Mutating a minibinder against TRM112-like protein

The target was the multifunctional methyltransferase subunit TRM112-like protein from Protostomia.

Target sequence: MKLLTHNMLTSNIIKGVTKGFPLKIVAKKVEVKEVDYNAAFIIKTLSRVDWPALHQAAIEVGHGEELPDELGEDFKENDTLLKKIHNALLQVEVIDGDLVCPESGRTFPISNGIPNMLLLEHEVGN

Starting binder sequence: QDDKYYAKILKEDLSKFLKKNSKPKSKKQKKAFKKLYKNLAKRYSEIFGDYYDEFIKLFEKIIKKQ

Every structure and outcome described here was predicted by computation, and none was measured.

The first variant combined Y5→L and Y6→E in the binder's first helix with K31→W in its second. Both tyrosines lay against target V35 and hydrogen-bonded to the nearby backbone, Y6 also reached target F41 and L90, and K31 grazed target N126. Predicted affinity was lower. L5 only brushed target D36, E6 met N38 and F41 but missed V35 and L90, and W31 leaned on target V124 and N126. Losing the tyrosines probably outweighed anything the tryptophan added.

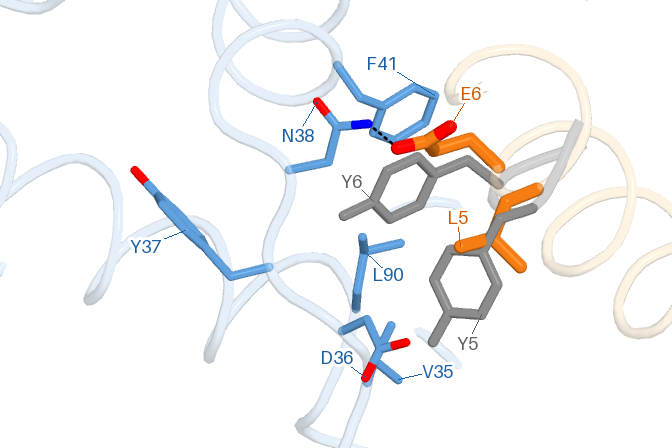
Binder Y6→E and Y5→L near target V35, D36, N38, F41 and L90, with old side chains gray, new ones orange and target residues blue. Only one of the repeated predictions is pictured each time, with dashes for its possible hydrogen bonds; only those that persist from model to model count as bonds in the text.

K35→M, in the second helix, replaced a lysine that touched target N12 and I13 and bonded to the N12 backbone. The mutation was predicted to be neutral. Methionine kept the packing without the hydrogen bond, suggesting that the bond mattered little.

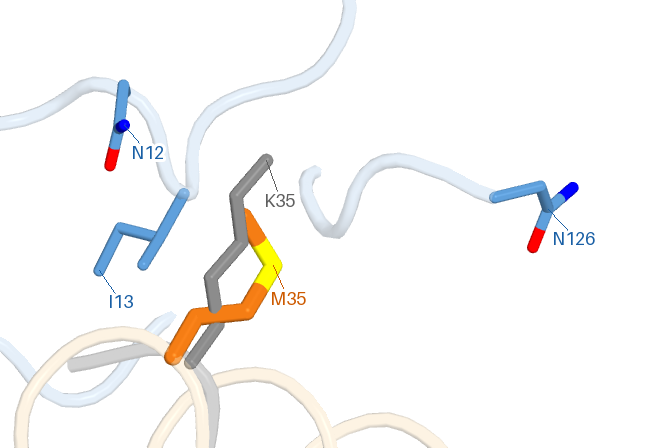
Binder K35→M beside target N12, I13 and N126.

Next came L10→D and D13→Q in the first helix, with N21→H in the loop between the helices. L10 rested on target L4, D13 contacted K2 and T5, and N21 bonded to the target backbone at P115, M117 and L118. This variant ranked lower than the start. D10 scarcely reached L4, Q13 bonded to target E93 instead of T5, and H21 kept the backbone bond only at M117. Placing a charge beside hydrophobic L4 was one plausible cost.

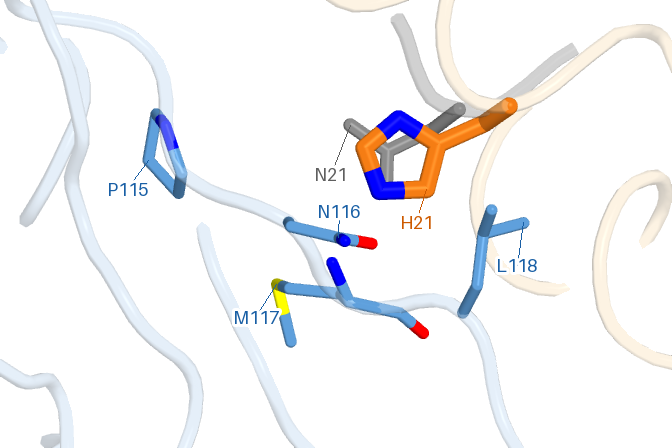
Binder N21→H beside target P115, N116, M117 and L118.

L40→H changed a second-helix leucine that sat against target M8 and L9. Predicted binding was greatly reduced. Histidine still touched L9 but lost M8, and its polar ring was probably a poor match for this greasy patch.

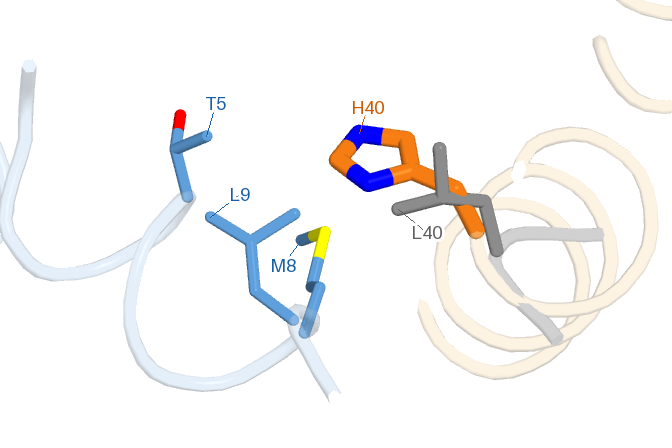
Binder L40→H with target T5, M8 and L9.

N21→I altered just the loop asparagine that bonded to the target backbone at P115, M117 and L118. By the model, the variant was less likely to bind. Isoleucine, whose side chain cannot form hydrogen bonds, only skimmed target N116 through L118. A branched, nonpolar group may have fitted badly against exposed backbone.

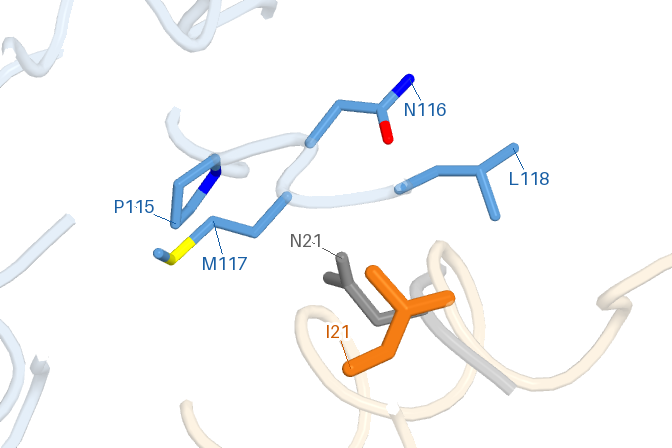
Binder N21→I along target P115 through L118.

S26→N, L40→W and F48→W were tried together. Loop residue S26 bonded to target E121, L40 covered target M8 and L9, and F48, just past the second helix, touched target L4, M8 and F41. Predicted affinity was far lower. N26 had no lasting contact, W40 hardly met M8 and L9, and W48 retained only F41. The tryptophans may have been too bulky to settle in, though neither was tested alone.

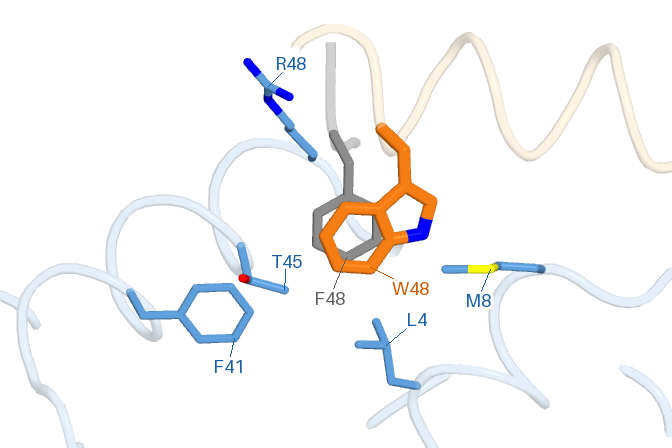
Binder F48→W among target L4, M8, F41, T45 and R48.

Another variant joined N21→S with K35→I and R43→K. N21 bonded to the target backbone around M117, K35 contacted target N12 and I13, and R43, in the second helix, bonded to target N7 and touched M8. Predicted binding was essentially unchanged. S21 and I35 made only glancing contacts, while K43 bonded to the M8 backbone and binder D13 gained a salt bridge to target K2. Either the lost bonds were dispensable or the new ones made up for them.

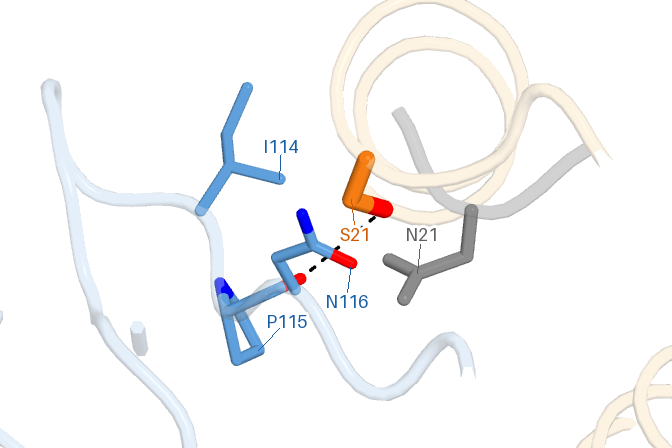
Binder N21→S near target I114, P115 and N116, with the old binder overlaid on the new pose.

K16→H, N21→F and L40→K changed a first-helix lysine touching target I114, the backbone-binding asparagine, and the leucine over target M8 and L9. The combination was predicted to be strongly deleterious. Yet H16 and K40 kept the same partners, and F21 lay along target P115 through L118. The likely trouble was chemical: a charge on a hydrophobic patch, and a nonpolar ring against polar backbone.

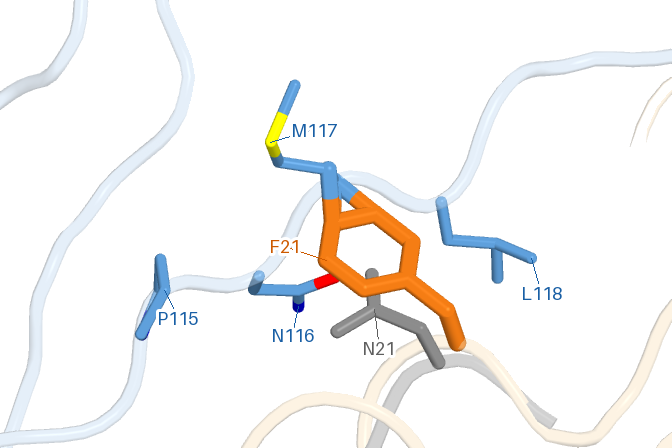
Binder N21→F with target P115, N116, M117 and L118.

D13→E, still on the starting design, lengthened an acidic side chain that touched target K2 and bonded to T5. Predicted affinity was higher, and this became the best design so far. E13 kept those contacts, packed against T5 and added a hydrogen bond to the K2 backbone. The extra methylene apparently gave the same charge a better reach toward the target's N-terminus.

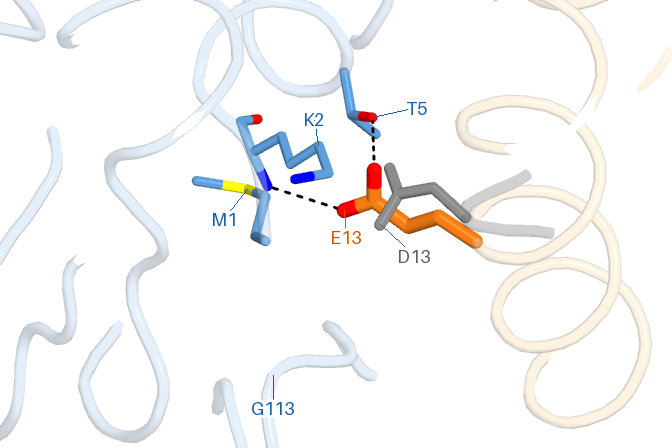
Binder D13→E near target M1, K2, T5 and G113.

With E13 carried forward, A32→E replaced a second-helix alanine resting on target V124. The variant ranked about level with the best design so far. Glutamate touched the same valine, suggesting room for a longer side chain but no useful partner for its charge.

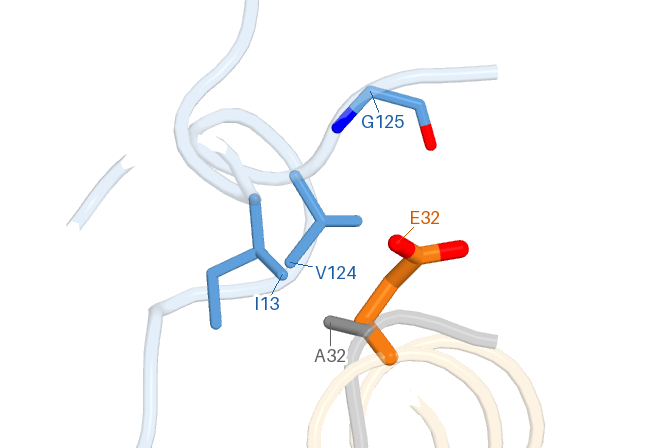
Binder A32→E beside target I13, V124 and G125.

R43→L removed an arginine that now bonded to target N7 and the R48 backbone while lying against M8. Predicted binding was reduced. Leucine touched M8 and R48 but made no hydrogen bonds. Since lysine had been tolerated in an earlier combination, the position seemed to favor a long, positively charged hydrogen-bond donor.

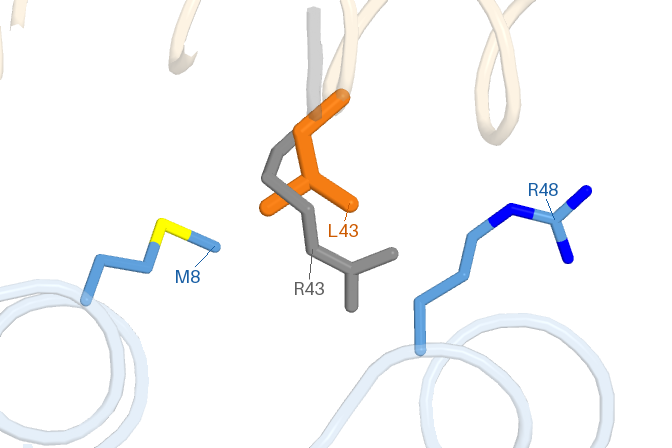
Binder R43→L near target M8 and R48, with the old binder superimposed on the new pose.

K31→R exchanged a lysine that only brushed target N126 for another basic residue. Predicted affinity stayed about the same. Arginine bonded to the backbone of target G125, but a bond so near the chain's end, where flexibility is common, may have been worth little.

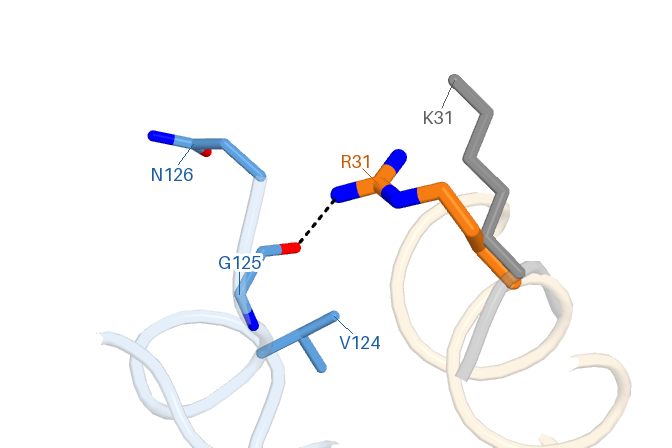
Binder K31→R with target V124, G125 and N126.

E46→Q took the charge off a second-helix residue whose backbone bonded to target R48. This was predicted to be neutral. Glutamine kept the bond, as might be expected of a contact that did not use the side chain.

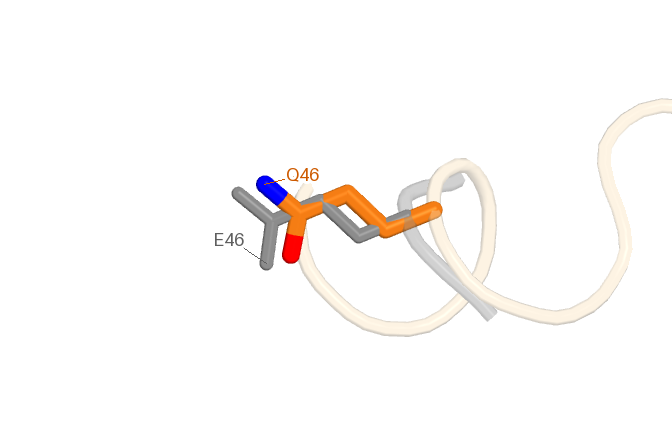
Binder E46→Q, with no target residue near enough to be drawn.

L14→I reshaped a first-helix residue at the fringe of target T5 and M8. The ranking hardly moved. Isoleucine just grazed M8, so neither side chain appeared to contribute much to the interface.

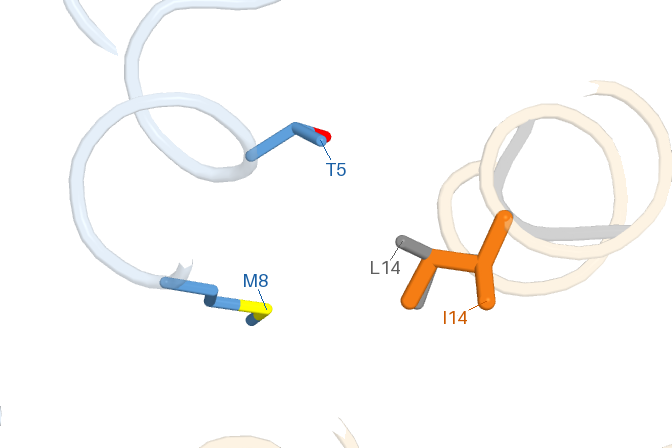
Binder L14→I beside target T5 and M8.

N21→S was then tried alone, replacing the amide that bonded to the target backbone at P115, M117 and L118. Predicted binding was unchanged, although serine made only faint contact with that stretch. The bonds therefore looked dispensable, and the earlier penalty for isoleucine more likely reflected its shape or hydrophobicity.

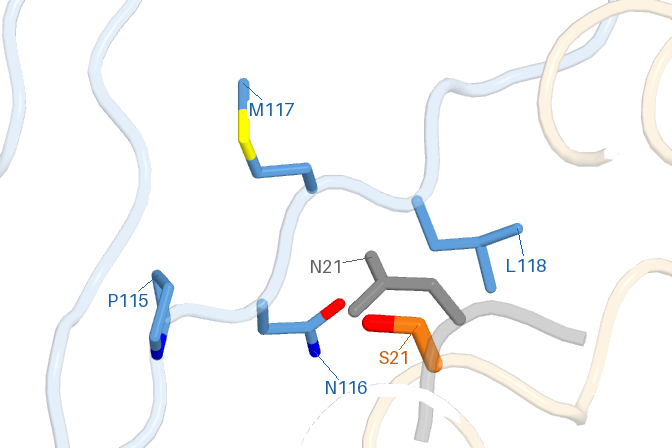
Binder N21→S along target P115 through L118.

Y5→W, F17→V and L36→Y spanned both helices. Y5 contacted target V35 and D36, F17 sat among target L9, P115 and M117, and L36 lightly touched target I13. The model made this variant much less likely to bind. W5 spread onto target N38 and F41, V17 kept only P115, and Y36 bonded to the backbone of target T10. Binder Y6 lost V35 and its bonds to the target backbone, so the tryptophan may have displaced its neighbor, though the other mutations could also have contributed.

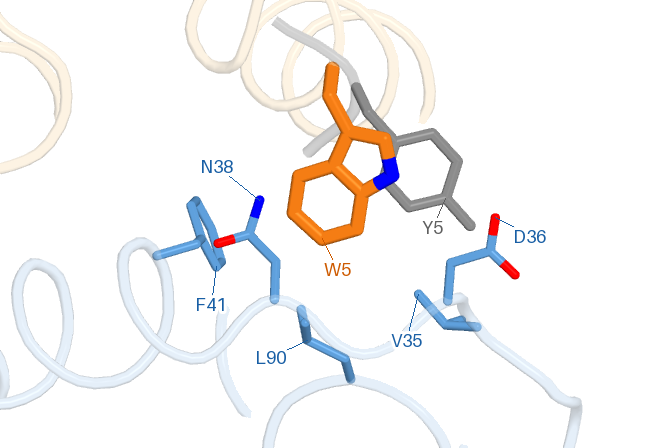
Binder Y5→W among target V35, D36, N38, F41 and L90.

F17→T, K35→M and G49→P came next. F17 lay against target L9, P115 and M117, K35 engaged target N12 and I13, and G49, in the loop after the second helix, had no stable partner on the target. Predicted binding was improved, and all three joined E13 in the best design so far. T17 merely grazed target I114, and neither M35 nor P49 held a contact, while binder S22 and S26 gained bonds to target N116 and E121. These contacts did not clearly explain the gain. Proline may have stiffened its loop, but no single mutation could be credited.

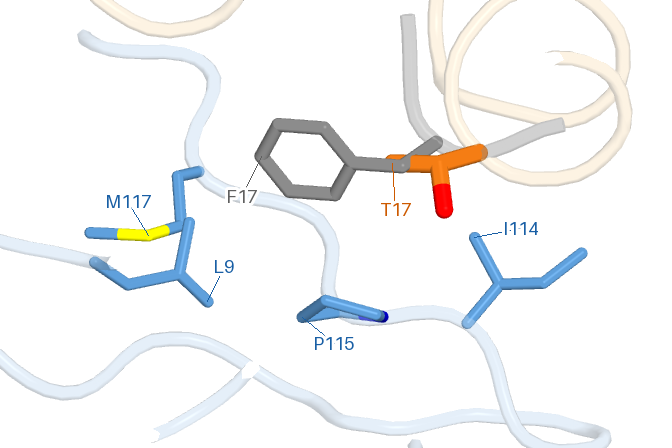
Binder F17→T near target L9, I114, P115 and M117.

On that design, I47→V shortened a residue at the end of the second helix that nestled against target L4, M8 and F41 and bonded through its backbone to K44. The variant ranked far lower. Valine kept M8 but lost L4 and F41, and the backbone bond moved to target R48. Isoleucine's one extra carbon seemed necessary to fill this hydrophobic site.

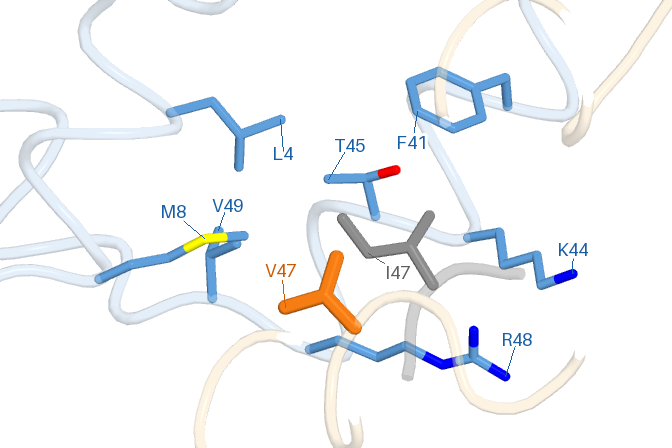
Binder I47→V among target L4, M8, F41, K44 and R48.

I9→L and E13→I, in the first helix, were combined with F48→Y. I9 touched target V35, E13 bonded to target K2 and T5 despite lying near the like-charged E93, and F48 rested on target F41. Predicted affinity was much lower. L9 nearly lost V35, I13 touched K2 without hydrogen bonds, and Y48 met F41 and K44. Binder Y5 also let go of target V35 and D36. A loosened first helix was a plausible cause, though the mutations were not separated.

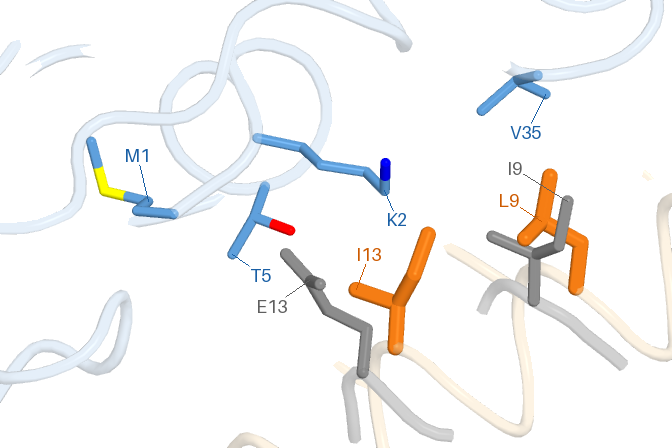
Binder E13→I and I9→L near target M1, K2, T5 and V35.

The best design overall carried D13→E, F17→T, K35→M and G49→P. It ranked far higher than the start, and its interface was predicted with confidence.

Final binder sequence: QDDKYYAKILKEELSKTLKKNSKPKSKKQKKAFKMLYKNLAKRYSEIFPDYYDEFIKLFEKIIKKQ

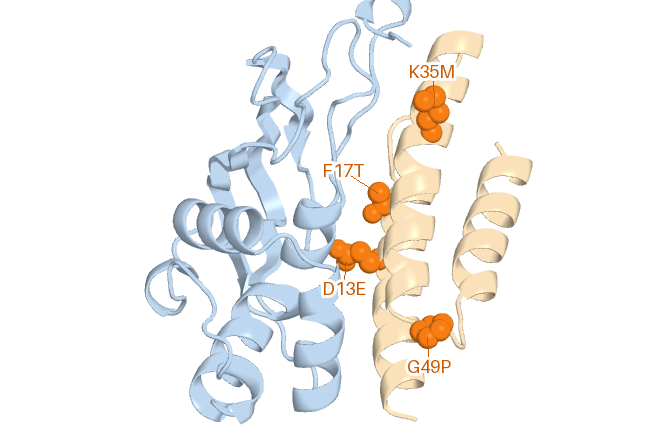
The whole final complex, with the target pale blue, the binder pale orange and side chains that differ from the start as orange spheres.

Against this target, the predictions favored closely fitted hydrophobic side chains over the patch formed by target L4, M8, L9 and F41. Binder L40 and I47 had the clearest support, since a single mutation at either was very costly, and binder L10 and F48 covered the same surface. Around that patch, the predictions favored glutamate at binder position 13 to reach target K2 and T5, and a long basic residue at 43. Binder Y5 and Y6 also looked worth keeping against target V35 through N38, although that evidence came only from combined mutations.

Binder positions 14, 31, 32, 35 and 46 tolerated the single mutations tried, position 21 accepted a small polar residue, and T17 and P49 were favored as part of a set with M35. The changes to avoid, by these predictions, were polar, charged or oversized side chains at 40, a shorter one at 47, and nonpolar replacements at 21 or 43.